Designing a minibinder against an ArsR family regulator

The target is a DNA-binding transcriptional ArsR family regulator from Nonomuraea.

Target sequence: MRVLPHPATEDIQLTEVLRALSDPVRLAIVHKLAEQAEMTCSAAGWDLGVHKSTVSHHYRTLREAGVILSKQDGRKIYLSLRWDDLETRFPGVLGSVLSAARASVPSVSAEAPDPRHHSHPTSRP

Starting binder sequence: GNFSRRQIDEIAEEGYEEYLEAVRNGLADDDLDDEEELEFQLLEFLAVMFGDEYPDLDFEDIEDIARAVIRIARR

Co-folded model of the target and the binder:
């Protein structure tokens, strides 16, 4: 198992976190990871409306700011939020940003269901 | 891995062209003097770029592609 370079928790800077979150695509990535504790690189980047090279750049920006962790586990690279680390450093900040983002863009919560991870009986064709 | 050396080299040619375009657009760094850091950037980039197109690529294949990209960049 290999973890890509990221800052130690004590080195995470609030301004860098806020800068990393100040982009609609990066907010969408973080929102996905808040709902799905861990996702592959491919799954987290799916249907973001940007070129794949831009997605990769966004992952790097989030990782270098300390917002996400990237790890190799077997055959895939997985992404997850550094939620506990961010809450330790800046209590309530990530949760408030995600709540505000959800309230501003209601359609984000209505994204197409994942056929393999579906538990809600009311999904539509 | 699941891919032959010839297949890896072909994917790496495509990956290098995509990476150069990303560098030109300010979306990636091209720092050949720090091969370890370049390899890390390429691993994430290649997984995103080709993970859906080639679902049978495993991490060993992606590592092989990344090393091939670096060799192409050095000529």

All structures and binding outcomes here are computed predictions, with no measurements behind them.

Trial 1. Problem: Do the binder substitutions Gln41Met and Ala47Leu strengthen, weaken or preserve binding? Solution: They weaken it, by this prediction, so the starting design remains the parent, the best design so far. In the parent's helix 2, Gln41 hydrogen-bonds to target Arg60, and Ala47 grazes target Cys41, Ser42 and Ile77. Methionine cannot replace that bond and leucine may crowd its neighbours, but the variant cannot be reliably placed on the target.

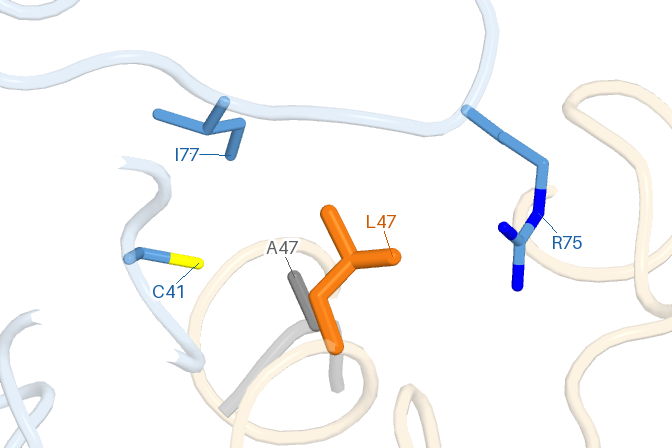
Ala47Leu, with the old side chain gray, the new one orange, and target Cys41, Arg75 and Ile77 blue. These views use one predicted model apiece and draw its polar contacts as dashes; the description keeps to bonds found in a majority of the models.

Trial 2. Problem: How does the Glu44Leu, Ala47Gly variant bind compared with the parent? Solution: It is predicted to bind more weakly. Leucine cannot form the salt bridge to target Arg63 or the hydrogen bond to target Ser70 that Glu44 makes, and glycine may loosen helix 2. The variant's position is uncertain, and either substitution could be responsible.

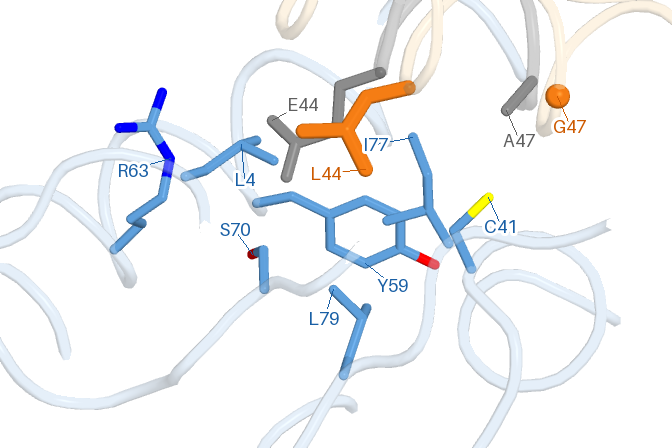
Glu44Leu and Ala47Gly, with target residues including Tyr59, Arg63 and Ser70.

Trial 3. Problem: Would Asn2Gln with Asp58Glu count as affinity maturation? Solution: No, predicted affinity stays about flat, and the parent is kept. Of these loop residues, Gln2 makes no lasting contact, while Glu58 rests against target Arg75 without the former salt bridge. Binder Asp56 takes over that bridge, which may compensate.

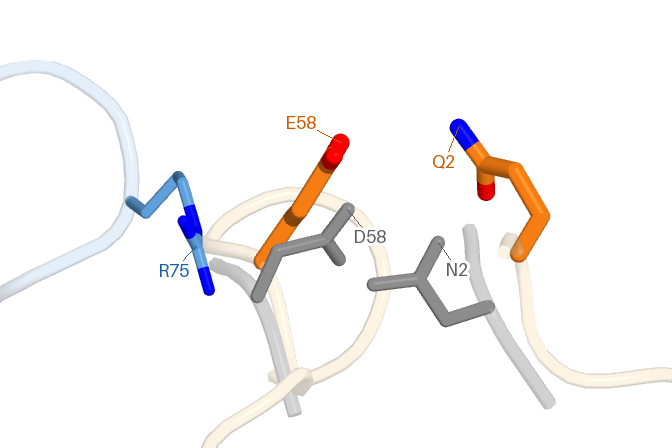
Asp58Glu and Asn2Gln, with target Arg75.

Trial 4. Problem: After Phe59Arg, does binding go down? Solution: No, it stays roughly level in the model, and the parent stands. Phe59, in helix 3, lies against target Gln72, Arg75 and Ile77, whereas arginine meets only target Gly74. New contacts elsewhere, including binder Ala47 against target Ile77, may offset the loss.

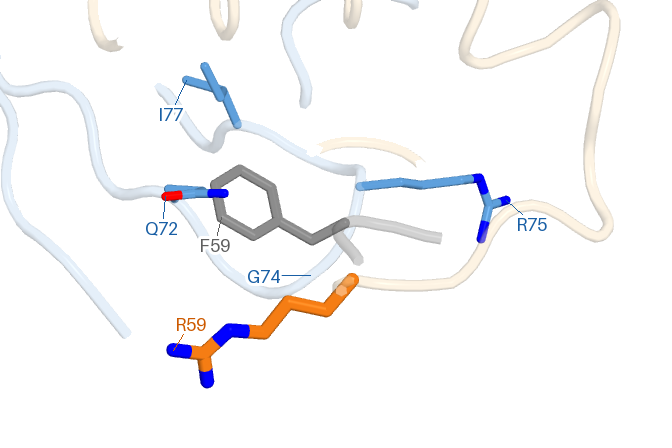
Phe59Arg, with target Gln72, Gly74, Arg75 and Ile77.

Trial 5. Problem: Is the Pro55Trp, Phe59Ser variant a downgrade from the parent? Solution: Yes, a predicted downgrade. No dependable bound arrangement emerges. Serine may be too small to replace the packing of Phe59, or losing proline may relax the binder loop near target Lys76.

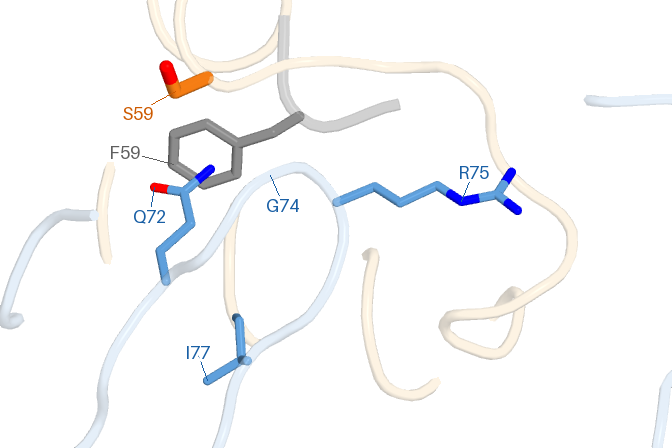
Phe59Ser, with target Gln72, Gly74, Arg75 and Ile77.

Trial 6. Problem: Do Gly26Ser and Leu43Glu strengthen, weaken or preserve binding? Solution: They weaken it, by the computed estimate. Loop residue Gly26 only brushes target His57, as Leu43 in helix 2 does target Arg2 and Ile77. These faint contacts do not explain the result, and the variant's placement is unresolved.

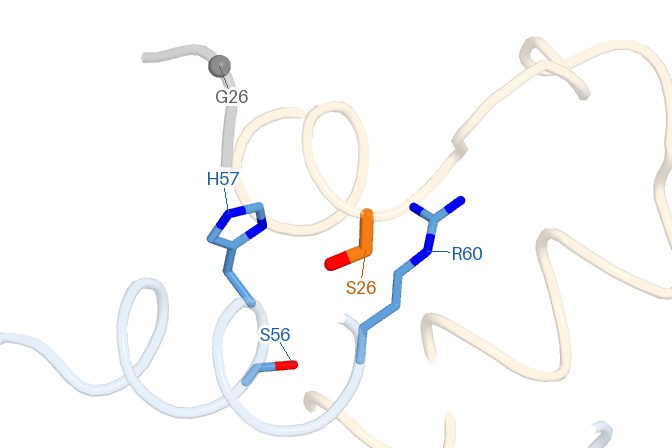
Gly26Ser, overlaid on the parent's pose, with target Ser56, His57 and Arg60.

Trial 7. Problem: How does the Gln41Glu, Glu44Trp variant compare with the parent? Solution: It is expected to bind more weakly. Glutamate at 41 could in principle pair with target Arg60, but tryptophan removes the charge facing target Arg63 and may be too bulky. Without a trustworthy model of the complex, this remains conjecture.

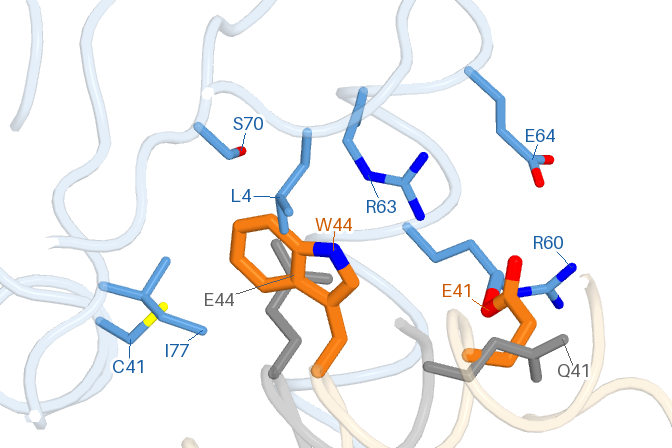
Glu44Trp and Gln41Glu, with target residues including Arg60, Arg63 and Ser70.

Trial 8. Problem: Is Asp52Leu an affinity-maturing substitution? Solution: No, computed affinity is about the same, so it is not kept. Asp52, in helix 2, skims target Ser42 and Lys52, while leucine settles against target Ser42 and Trp46. Added nonpolar contact here appears to bring no net benefit.

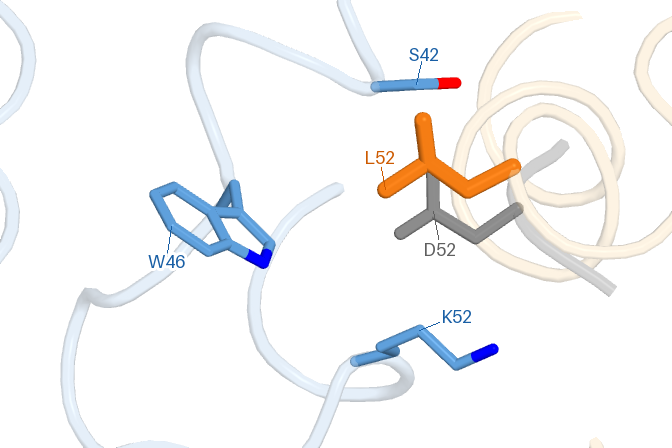
Asp52Leu, with target Ser42, Trp46 and Lys52.

Trial 9. Problem: Does binding fall after Leu43Tyr and Asp58Glu? Solution: Yes, predicted binding falls. The variant finds no convincing position on the target. Asp58Glu, beside target Arg75, is tolerated in trial 3, so suspicion rests on the larger tyrosine near target Arg2 and Ile77, although it is not tested alone.

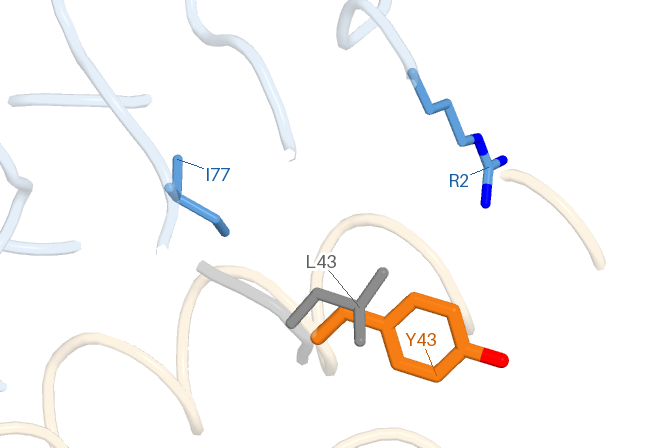
Leu43Tyr, with target Arg2 and Ile77.

Trial 10. Problem: Should Met49Gln be considered a downgrade? Solution: No, it is modelled as a lateral move, and the parent stays. Met49, in helix 2, lies against target Lys52 and Ser53, with a backbone hydrogen bond to the lysine. Glutamine hardly reaches either, which suggests that these contacts can be spared in this parent.

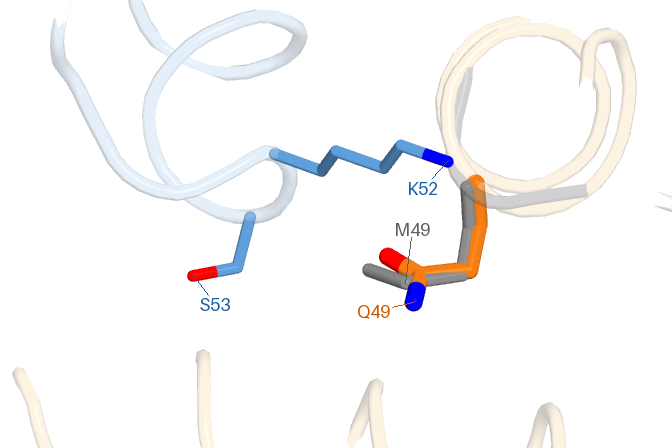
Met49Gln, with target Lys52 and Ser53.

Trial 11. Problem: Does Leu27Tyr strengthen, weaken or preserve binding? Solution: It strengthens it, by this prediction, and the variant becomes the parent. Both side chains reach from a binder loop to target Thr54 and His57. The aromatic ring may cover that patch better, outweighing the loss of backbone hydrogen bonds to target His57 and Lys52.

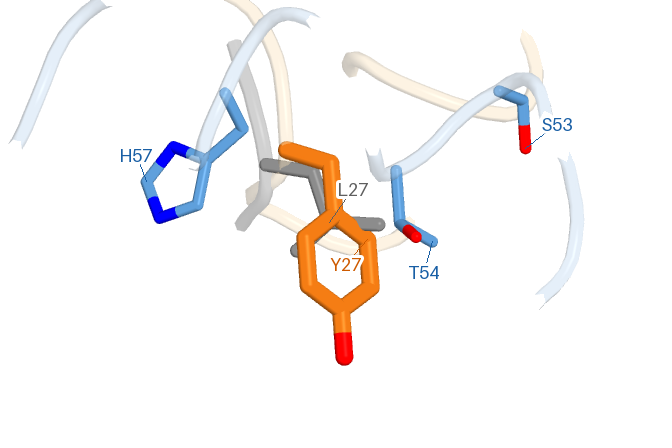
Leu27Tyr, with target Ser53, Thr54 and His57.

Trial 12. Problem: How does the Glu44Met, Phe59Met variant bind compared with the parent? Solution: It is predicted to bind more tightly, and both substitutions are carried forward. Met44 gives up polar bonds to target Arg63 and Ser70 but nestles among target Cys41, Ser56, Tyr59 and Ile77. Met59 keeps the contacts of phenylalanine and adds target Gly74 and Lys76. Flexible nonpolar chains may follow these surfaces better, though neither substitution can take sole credit.

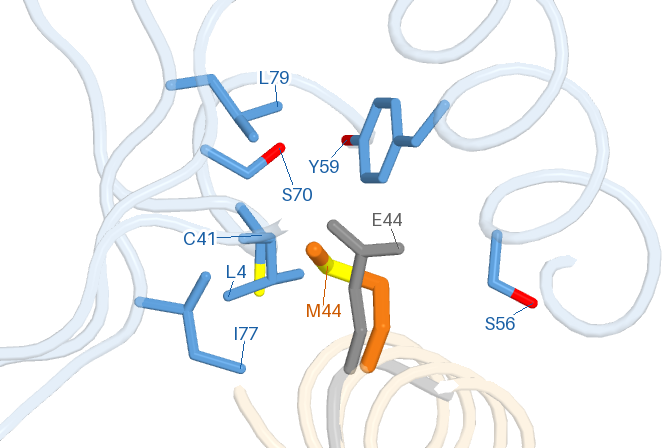
Glu44Met, with target residues including Cys41, Ser56, Tyr59 and Ile77.

Trial 13. Problem: Would Phe40Asp be considered affinity-maturing? Solution: Yes, it raises predicted affinity and joins the parent. Phe40, in helix 2, leans on target Arg2, Leu4 and Pro5. Aspartate instead forms a salt bridge with that arginine, and binder Gln41 regains its hydrogen bond to target Arg60. Charge pairing seems to suit the target's N-terminal stretch better than aromatic bulk.

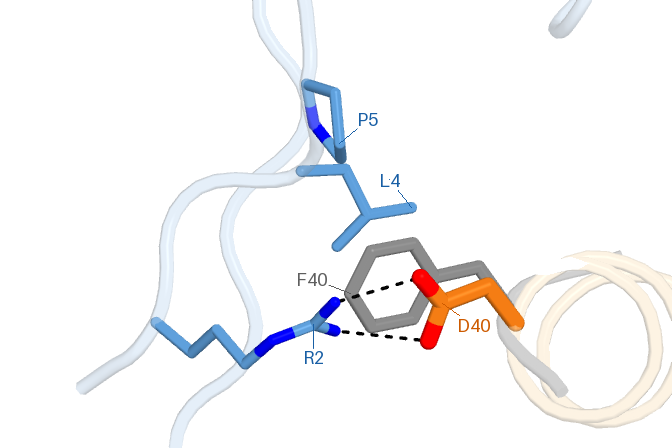
Phe40Asp, with target Arg2, Leu4 and Pro5.

Trial 14. Problem: After Leu57Gln, does binding go down? Solution: Yes, it drops sharply in the prediction. The backbone of Leu57 hydrogen-bonds to target Lys76, whereas Gln57 merely grazes target Arg75. Because the lost bond belongs to the backbone, the leucine side chain may act by holding this binder loop in shape.

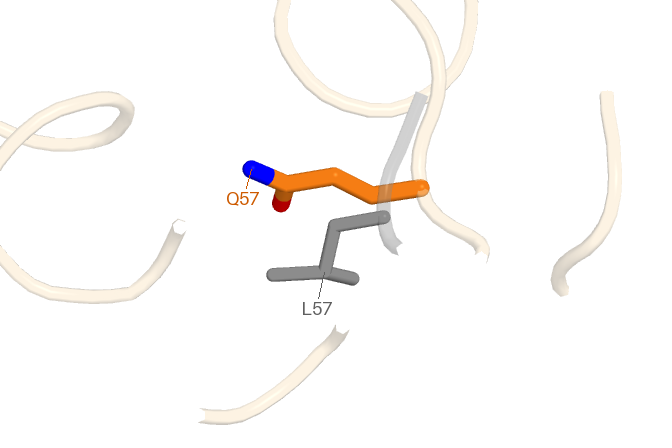
Leu57Gln, with no target residue near enough to be drawn.

Trial 15. Problem: Is the Gln41Lys, Ala47Glu variant a downgrade? Solution: Yes, a computed downgrade. Lys41 replaces a hydrogen bond to target Arg60 with a nearby like charge. Glu47 gains salt bridges to target Arg75 and Lys76, but binder Glu36 and Asp52 lose theirs to target Arg2 and Lys52, respectively. Repulsion and these losses may outweigh the gains.

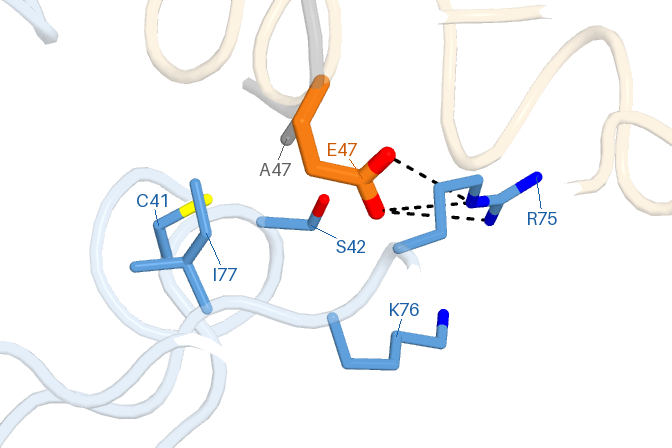
Ala47Glu, with target Cys41, Ser42, Arg75, Lys76 and Ile77.

Trial 16. Problem: Does Met49His strengthen, weaken or preserve binding? Solution: It weakens it, by the computed estimate. Methionine's packing against target Lys52 and Ser53 dwindles to a faint touch on the lysine. Glutamine sheds similar contacts harmlessly in trial 10, so the cost may come from histidine's rigid ring or from the changed parent.

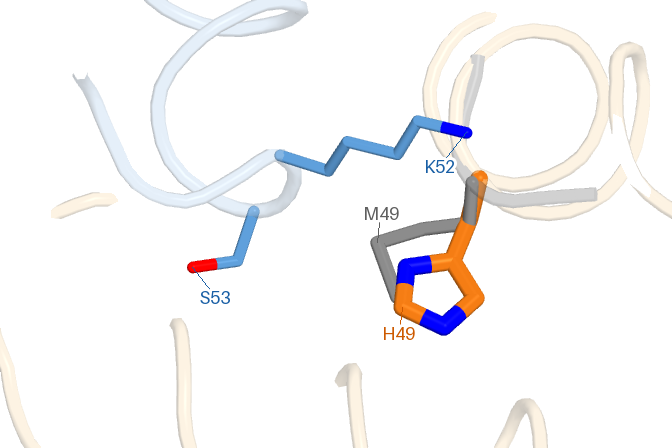
Met49His, with target Lys52 and Ser53.

Trial 17. Problem: How does the Met44Phe variant bind compared with the parent? Solution: It is predicted to bind far more weakly. Phenylalanine still meets target Ser56, Tyr59 and Ile77, but trades target Cys41 for Leu4. The binder shifts, and its Glu36 and Glu37 lose salt bridges to target Arg2 and Arg60, respectively. The ring probably cannot fit as methionine does.

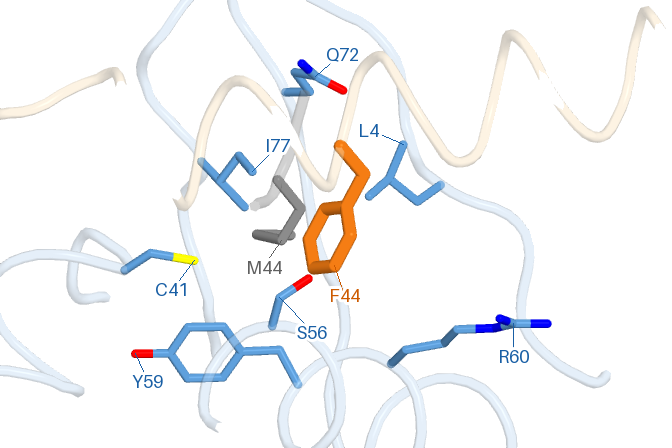
Met44Phe, with target residues including Leu4, Cys41, Ser56, Tyr59 and Ile77.

Trial 18. Problem: Do Ala22Tyr and Leu43Tyr mature affinity? Solution: No, they severely erode predicted affinity. Ala22, in helix 1, only skims target Ser53, as Leu43 does target Gln72 and Ile77, and the variant has no well-defined bound position. There may be too little room for the rings. Leu43Tyr also features in trial 9, but is never isolated.

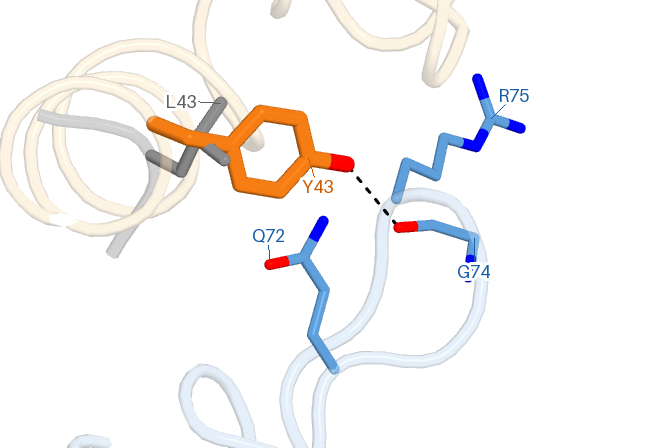
Leu43Tyr, with target Gln72, Gly74 and Arg75.

Trial 19. Problem: Does binding fall after Asp30Glu and Asp52Glu? Solution: No, it is predicted to rise, and both substitutions are kept. Loop position 30 makes no persistent target contact before or after. Position 52 exchanges a salt bridge with target Lys52 for hydrogen bonds to target Ser42 and the backbone of target Ala43. Glutamate's longer reach is a plausible cause, though the pair is not separated.

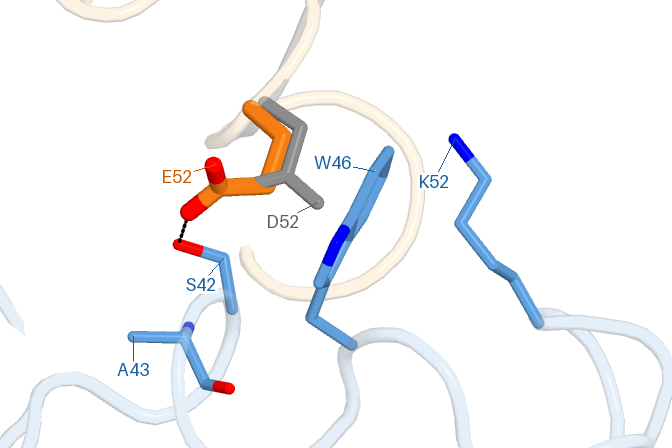
Asp52Glu, with target Ser42, Ala43, Trp46 and Lys52.

The best design comes from trial 19 and carries Leu27Tyr, Asp30Glu, Phe40Asp, Glu44Met, Asp52Glu and Phe59Met. It is predicted to bind far better than the starting design, and its interface is modelled with confidence.

Final binder sequence: GNFSRRQIDEIAEEGYEEYLEAVRNGYADEDLDDEEELEDQLLMFLAVMFGEEYPDLDMEDIEDIARAVIRIARR

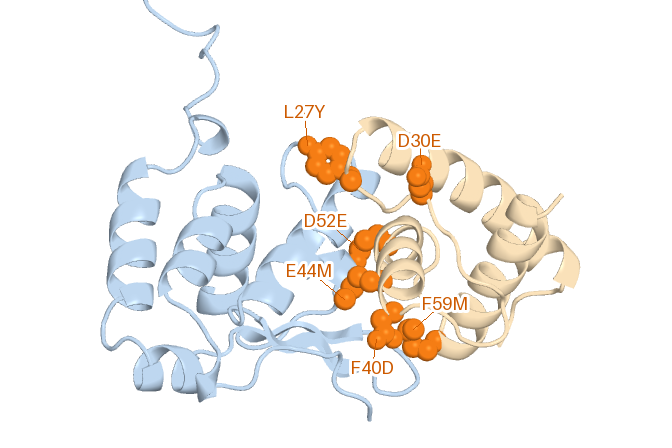
The final complex, with the target pale blue, the binder pale orange, and side chains that differ from the start as orange spheres.

Against this target, the predictions favor an interface built on binder helix 2, with a nonpolar centre. Met44 and Val48 both lie against target Cys41 and Tyr59, while Phe45 and Met49 cover target Ser53. From helix 3, a flexible Met59 fits along target Gln72 and Gly74 to Ile77, although its benefit is seen only together with Met44.

Around that centre, the predictions favor an aromatic Tyr27 against target Thr54 and His57 and an acidic Asp40 facing target Arg2, each supported by a single substitution. Binder Asp29 and a neutral, polar Gln41 meet target Arg60. A longer acid at 52 reaches target Ser42 and Ala43, with support from a paired trial.

The predictions argue most strongly against phenylalanine at binder position 44 and glutamine in place of Leu57, and also against histidine at 49. Paired trials give less certain grounds for avoiding a positive charge at 41, tyrosine at 22, serine at 59, and replacement of Leu43 or Ala47.